The target is an antitoxin VbhA domain-containing protein from Actinomycetes.

Target sequence: MTPPLLIHPLAEVREQLSQVVSEFRAEGATAQPVVFGAHRKAEAVLLSYQAYREGYEAFQSLRRECDELLEQLSRYRAFAAALASVRAEGLEPPPDLIAQGERLVAGELTVDEAYEEALRRYRRQ

Starting nanobody binder, numbered sequentially along the chain: QVQLQESGGGVVGPGGSLRLACAFSGRDASKNSFAWFRQTPGEERDFVAAISPSGKWKSYGDFVEGRFTITRDNAKNTVNLQMNFLKPEDTADYYCAAQKFRNVFPEIKYWGQGTQVTVSS

Structure prediction before any mutation:
């Protein structure tokens, strides 16, 4: 994060708070934040409430994406370990089982869906 | 991106006046706060004045002591600094500046090339 260009004295923000809020109202989420503190040190920030809300929603969306990727990685590691174990015994998994495992790891298939697909395959016989 | 160009610097005697101008352009540049800073060789830039997007909120460095006035005209895309009662201590390069934010986070600082003000004794 680049340091703020403008850091306002606390007293100045106190005196002009209604103007600051009026500008937040007019600009909404695009309003520039106001950084301030004693002796122009960066101690606090005023934000429009809409900018605060939109920032939080964007953060939560990113967190969900990260959680999904970590889950996918965990499943990939488990699948890779299972393949390595089977191959260490001198066996080769069938191609359709490998393809199903890759779909499971990618999140294109849930554990329940994989189980139901296996049951259908078995029942066809 | 914001583009900034200063003009109006020069040489004046003590007690004289100058009016600096900063022409700005770029996407959403009129929504920025703008500031003037000054710098003497070998020193850090010193805050002179700032003005909010609407022009209703202004800030001045302590050394200004009521002698300078910042204004803006968004229709002409200019920010002006009226400097009165100039002192030899006001001799410096004067820079117009702005900063882009992404949401609430400060990003790129934009600086003009500067305009020299010399107050000769």
């Amino acid at each position: 994060m680049t340091p703020p260009l403008l850091i306002h004295p606390l007293a100045e923000v106190r005196e002009q708070l209604s103007q600051v809020v009026s500008e937040f109202r007019a600009e909404g989420a695009t309003a520039q934040p106001v950084v301030f503190g004693a002796h122009r040190k960066a101690e606090a920030v005023l934000l429009s409430y809409q900018a605060y809300r939109e920032g939080y929603e964007a953060f939560q969306s990113l967190r969900r994406e990260c959680d999904e990727l970590l889950e996918q990685l965990s499943r990939y590691r488990a699948f890779a370990a299972a393949l390595a174990s089977v191959r260490a015994e001198g066996l080769e998994p069938p191609p359709d089982l490998i393809a199903q495992g890759e779909r499971l790891v990618a999140g294109e298939l849930t554990v329940d869906e994989a189980y139901e697909e296996a049951l259908r395959r078995y029942r066809r016989q | 991106q914001v583009q900034l160009q200063e003009s109006g610097g020069g040489v004046v005697g003590p007690g004289g006046s100058l009016r600096l101008a900063c022409a700005f352009s770029g996407r959403d540049a009129s929504k920025n706060s703008f500031a003037w800073f000054r710098q003497t060789p070998g020193e850090e830039r010193d805050f002179v004045a700032a003005i909010s997007p609407s022009g209703k909120w202004k800030s001045y460095g302590d050394f200004v002591e009521g002698r300078f006035t910042i204004t803006r005209d968004n229709a002409k895309n200019t920010v002006n600094l009226q400097m009165n009662f100039l002192k030899p201590e006001d001799t410096a390069d004067y820079y117009c500046a702005a900063q882009k934010f992404r949401n609430v986070f400060p990003e790129i600082k934009y600086w003009g090339q500067g305009t020299q003000v010399t107050v000769s004794s």

Every structure and binding outcome here comes from prediction rather than measurement.

Problem: Binder K56, in CDR2, only grazes target Q16. How would K56->L change engagement with the target?

Solution: Predicted engagement weakens sharply, and the starting design remains the current lead. No reliable pose emerges. So slight a contact does not explain the loss.

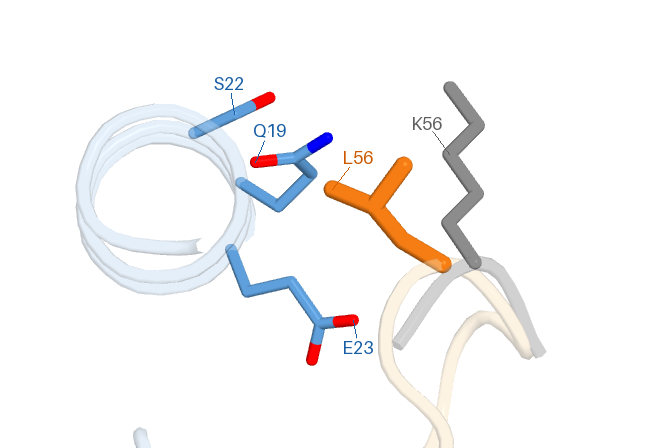
K56->L near target Q19, S22 and E23, with the old side chain gray, the new one orange and the target blue. The close-ups each come from a single predicted structure, whose polar contacts are dashed; the discussion ignores those that don't recur across predictions.

Problem: The backbone of binder S33 hydrogen-bonds to target Q32, and binder P53 brushes target E23. Binder W57 rests on target H8, V13, Q16, V20 and V34 and hydrogen-bonds to Q16. Should I prioritize S33->A, P53->A and W57->Y together?

Solution: No; predicted binding falls steeply, with no dependable pose. Shrinking the broad tryptophan ring is a plausible cause, but this design cannot separate the swaps.

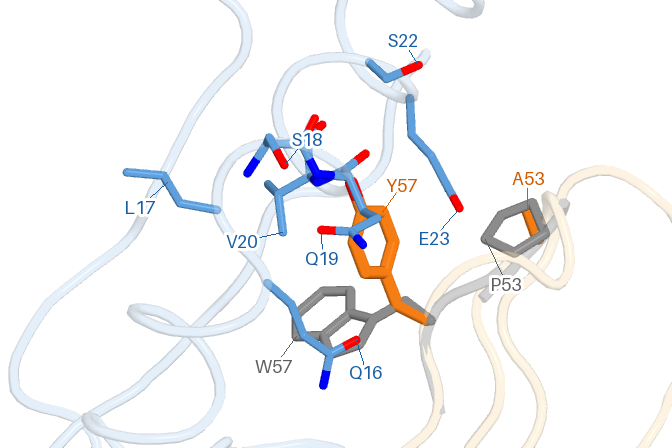
W57->Y and P53->A near target Q16, Q19, V20 and E23.

Problem: Binder K109, in CDR3, lies against target T2 and L5. Should K109->D go into the affinity-maturation round?

Solution: It is optional; predicted binding is about the same, and the current lead stays. Aspartate hardly reaches T2, and a few contacts shift elsewhere. The lysine's packing and charge appear dispensable.

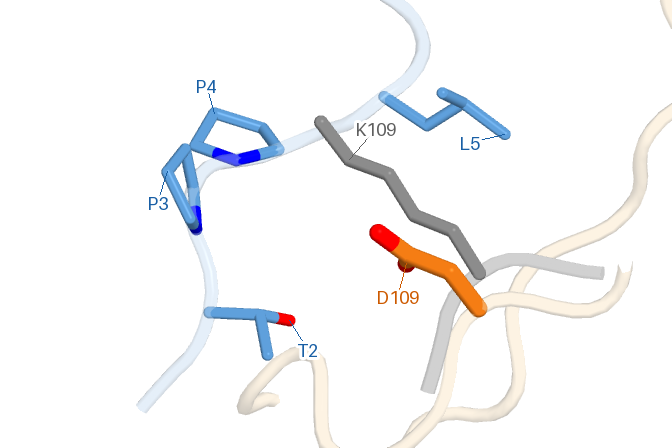
K109->D beside target T2, P3, P4 and L5.

Problem: Binder S52 hydrogen-bonds to target E23, binder F101 sits on target Q32 and P33, and binder N103 skims that proline. How would S52->K, F101->T and N103->M change engagement?

Solution: Modelled engagement is far weaker, and the binder has no convincing placement. Lysine could complement E23 in charge yet be too long to fit, while threonine gives up an aromatic surface. No single swap can be blamed.

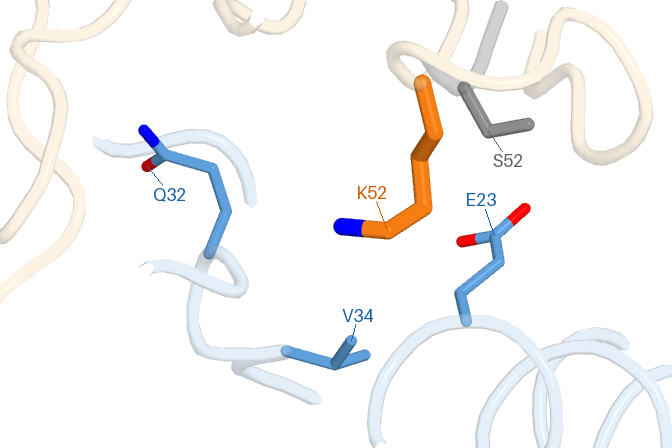
S52->K near target E23, Q32 and V34.

Problem: Binder W57 covers target H8, V13, Q16, V20 and V34, with a hydrogen bond to Q16. Should I prioritize W57->Q?

Solution: No; predicted binding falls, and the pose is uncertain. Glutamine can hydrogen-bond, but probably cannot replace a large flat ring on this partly nonpolar patch.

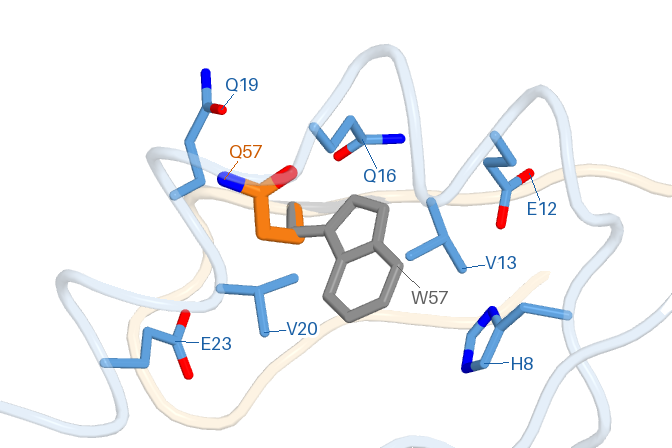
W57->Q near target H8, V13, Q16 and V20.

Problem: Binder S33, in CDR1, meets target Q32 through a backbone hydrogen bond. Should S33->M go into the maturation round?

Solution: Yes; it boosts predicted binding, and this design becomes the current lead. Methionine nestles against target L6 and Q32. The pose shifts, bringing binder A35 onto L6 and moving binder F47 off it. A longer nonpolar side chain probably helps bury the leucine.

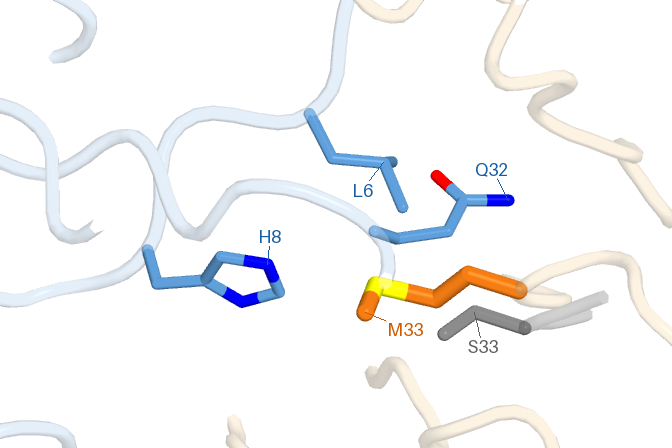
S33->M beside target L6, H8 and Q32.

Problem: Binder P53, in CDR2, makes only glancing contact with target E23 and Q32. How would P53->Q change engagement?

Solution: Predicted engagement strengthens, so the current lead now carries S33->M and P53->Q. Glutamine hydrogen-bonds to the backbone of target Q32, which proline's side chain cannot do. That bond may outweigh the one lost between binder K58 and target Q16.

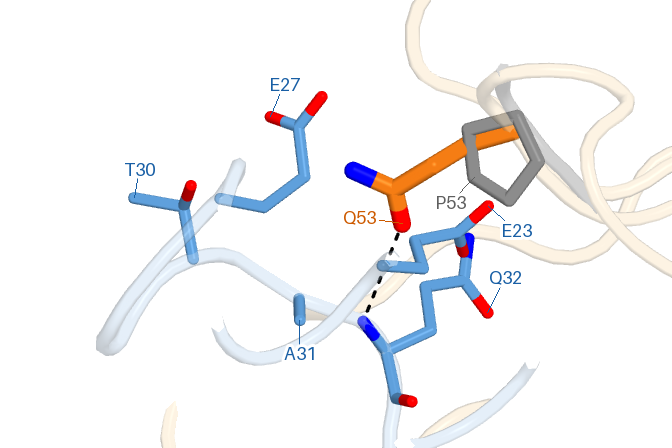
P53->Q among target E23, E27, T30, A31 and Q32.

Problem: Binder M33 presses against target L6 and Q32. Should I prioritize M33->T?

Solution: No; predicted binding drops sharply. Threonine still touches L6 and hydrogen-bonds to Q32, but the pose shifts and binder F37 and R45 lose contacts at the target's N-terminus. Methionine's reach seems more valuable here than added hydrogen bonding.

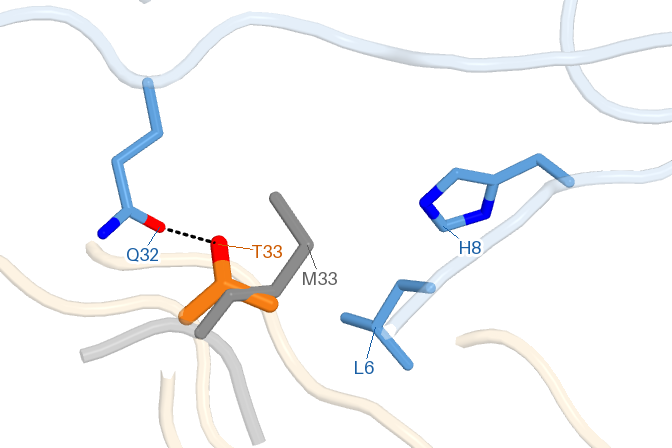
M33->T beside target L6, H8 and Q32.

Problem: Binder S52 and S54 both hydrogen-bond to target E23, and binder P106 leans on target P33. Should S52->Q, S54->R and P106->G go into the maturation round together?

Solution: No; the set undermines predicted binding. Q52 still bonds to E23, R54 forms a salt bridge with it, and G106 pairs backbone to backbone with target L6. Binder M33, F37 and R45 lose some packing. The new bonds look attractive, so contacts alone do not identify the costly swap.

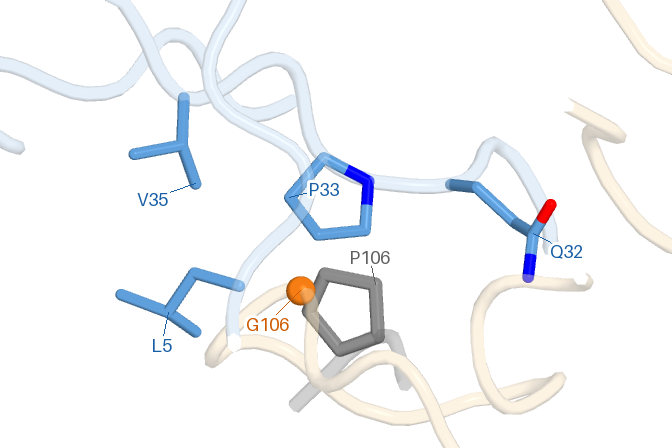
P106->G near target L5, Q32, P33 and V35.

Problem: Binder S54 lies against target E23, bonding through both side chain and backbone. How would S54->R alone change engagement?

Solution: Predicted engagement is essentially unchanged, and the current lead stays. Arginine keeps the backbone bond, stretches along the target helix past A26 and forms a salt bridge with E27. Exposed salt bridges often yield little, because water already satisfies both charges.

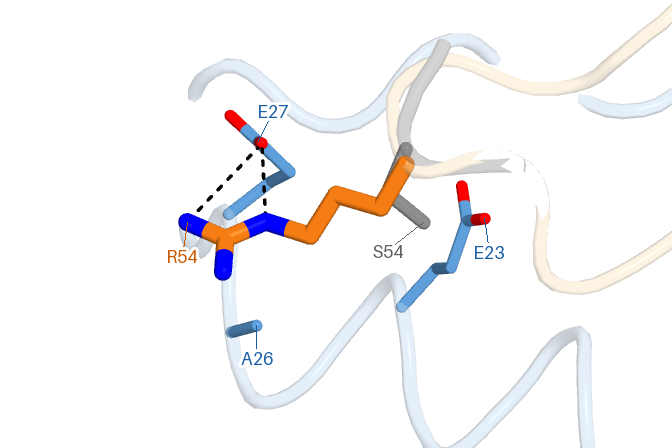
S54->R alongside target E23, A26 and E27.

Problem: Binder S52 and S54 hold target E23, while binder K100 is only marginally in contact with target Q32. Should I prioritize S52->K, S54->Q and K100->S?

Solution: No; predicted binding is much poorer, and no trustworthy pose appears. Both designs containing K52 fare this way, suggesting crowding near E23, though each carries other swaps.

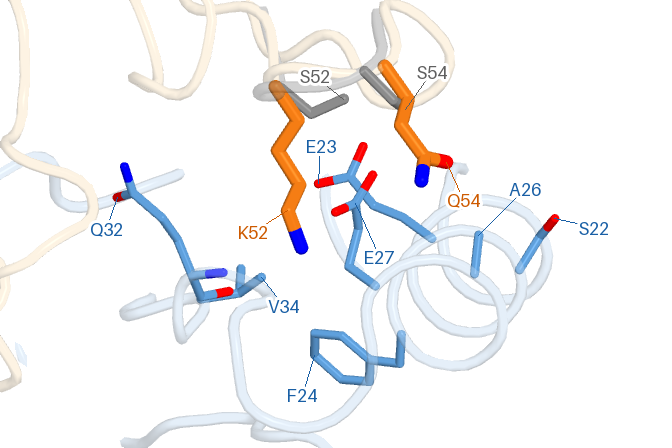
S54->Q and S52->K near target E23, A26, E27 and Q32.

Problem: Binder S52 offers its hydroxyl to target E23. Should S52->Q alone go into the maturation round?

Solution: No; it severely undermines predicted binding. Glutamine loses the hydrogen bond and merely brushes target H8 and E23. The pose shifts, pulling binder A35 and F37 off target L6. Serine's shortness probably lets CDR2 sit close to the helix.

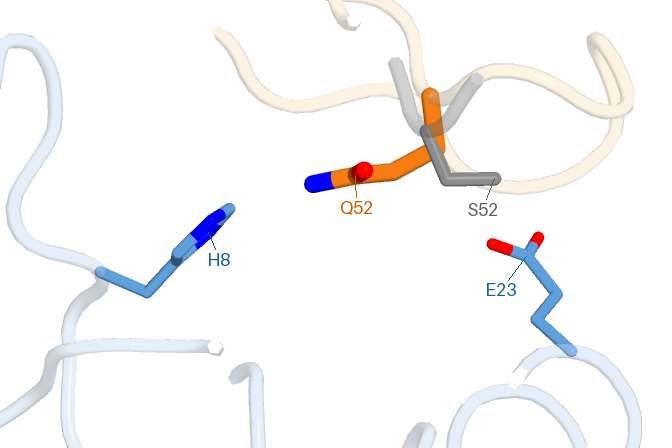
S52->Q near target H8 and E23.

Problem: Binder A50 lightly touches target L6 and H8. How would A50->G change engagement?

Solution: Computed engagement weakens greatly, leaving no credible pose. The light contacts hardly explain this. Removing the methyl group may open a gap beside L6 or loosen the binder's strand.

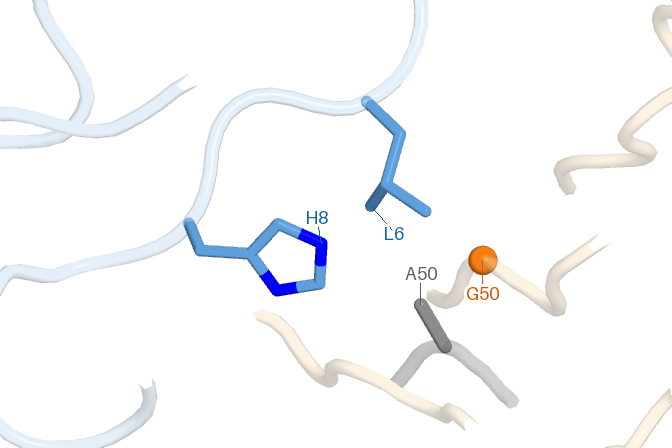
A50->G near target L6 and H8.

Problem: Binder S59 hydrogen-bonds to target H8 and sits against H8 and E12. Should I prioritize S59->D?

Solution: There is no particular reason to; predicted binding is similar, and the current lead stays. Aspartate forms a salt bridge with target R40, but in a different pose, so this says little about how it suits the original site.

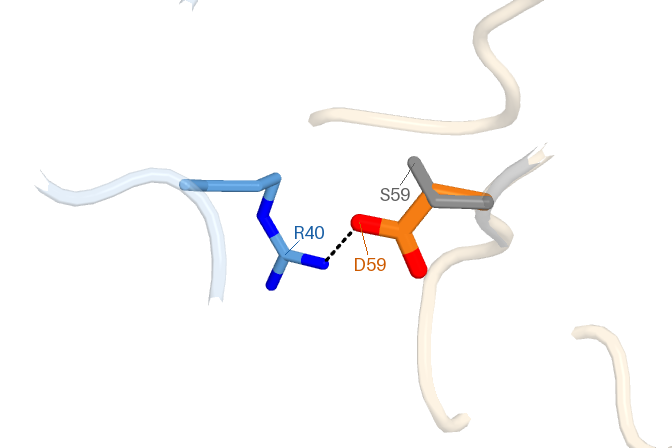
S59->D with target R40, the old binder laid onto the new pose.

Problem: Binder W57 now spans target H8, Q16, Q19, V20 and V34. Should W57->Y alone go into the maturation round?

Solution: No; predicted binding suffers badly. In a shifted pose, tyrosine lies on target A11, E12 and E15 and hydrogen-bonds to E15, while binder F37 leaves target P3 and L6. The original patch appears to need tryptophan's size as well as an aromatic ring.

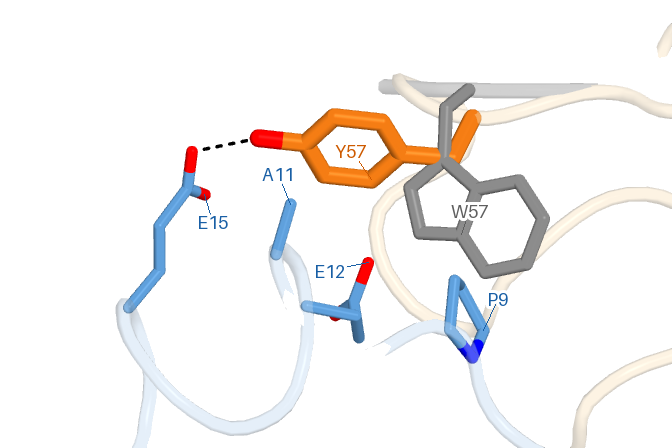
W57->Y with target P9, A11, E12 and E15, the old binder laid onto the new pose.

Problem: Binder S54 bonds to target E23, binder P106 rests on target P33, and binder K109 has no persistent contact. How would S54->R, P106->G and K109->H change engagement?

Solution: Predicted engagement strengthens, and all three swaps join the current lead. R54 forms a salt bridge with target E27 and hydrogen-bonds to the backbone of target A26. G106 pairs with the backbone of target L6, using an amide hydrogen that proline lacks, and H109 settles on target P3. Since S54->R alone changes little, the CDR3 swaps may matter, but neither is isolated.

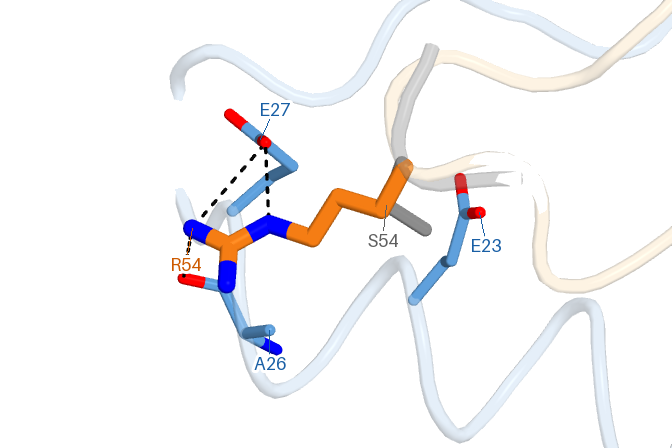
S54->R alongside target E23, A26 and E27.

Problem: In the current lead, binder S52 still hydrogen-bonds to target E23. Should I prioritize S52->Q in this setting?

Solution: No; predicted binding falls, and the current lead stays. Glutamine bonds to target E23 and E27, but binder Q53 loses its backbone bond to E23 and its packing on E27. The longer side chain may disturb its neighbor even while making bonds of its own.

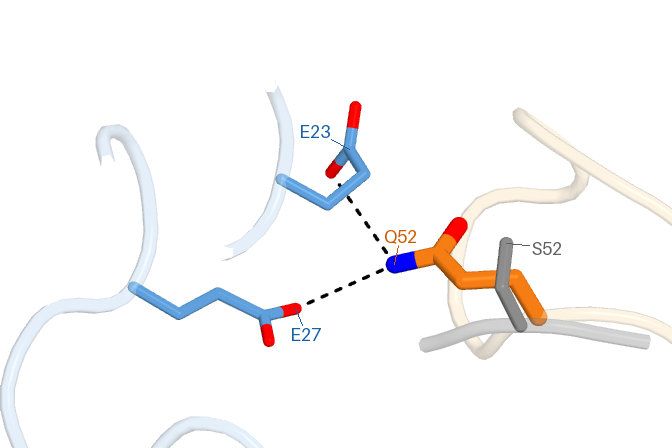
S52->Q beside target E23 and E27.

The best design overall carries S33->M, P53->Q, S54->R, P106->G and K109->H. It is predicted to bind far better than the start, with moderate confidence in the modelled interface.

Final sequence: QVQLQESGGGVVGPGGSLRLACAFSGRDASKNMFAWFRQTPGEERDFVAAISQRGKWKSYGDFVEGRFTITRDNAKNTVNLQMNFLKPEDTADYYCAAQKFRNVFGEIHYWGQGTQVTVSS

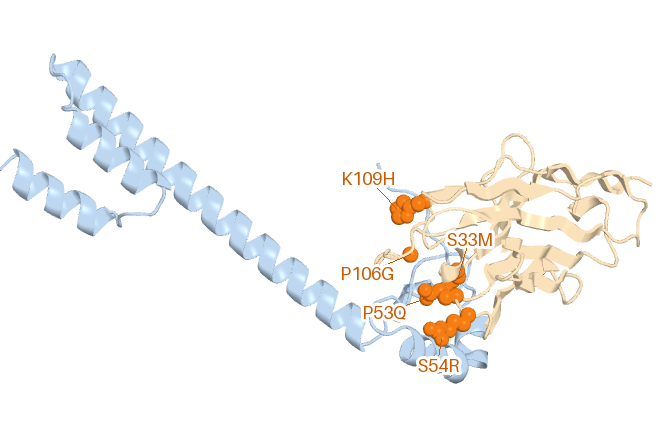
The whole final complex, with the target pale blue, the binder pale orange and the changed side chains as orange spheres.

The predictions favor a nonpolar cradle for target L6, formed by binder M33, A35, F37, F47 and A50. They also favor tryptophan at binder 57, covering target H8, Q16, Q19, V20 and V34.

Around target E23 and Q32, they favor a small serine at binder 52 and a glutamine at 53 that reaches the target's backbone. Binder R54, G106 and H109 are supported as a set, with arginine meeting target E27 and CDR3 lying along the target's N-terminal stretch.

They argue against long side chains at binder 52, smaller ones at 57, short polar ones at 33, glycine at 50 and leucine at 56. An extra salt bridge or hydrogen bond does not by itself promise better predicted binding, especially when the surrounding packing is disturbed.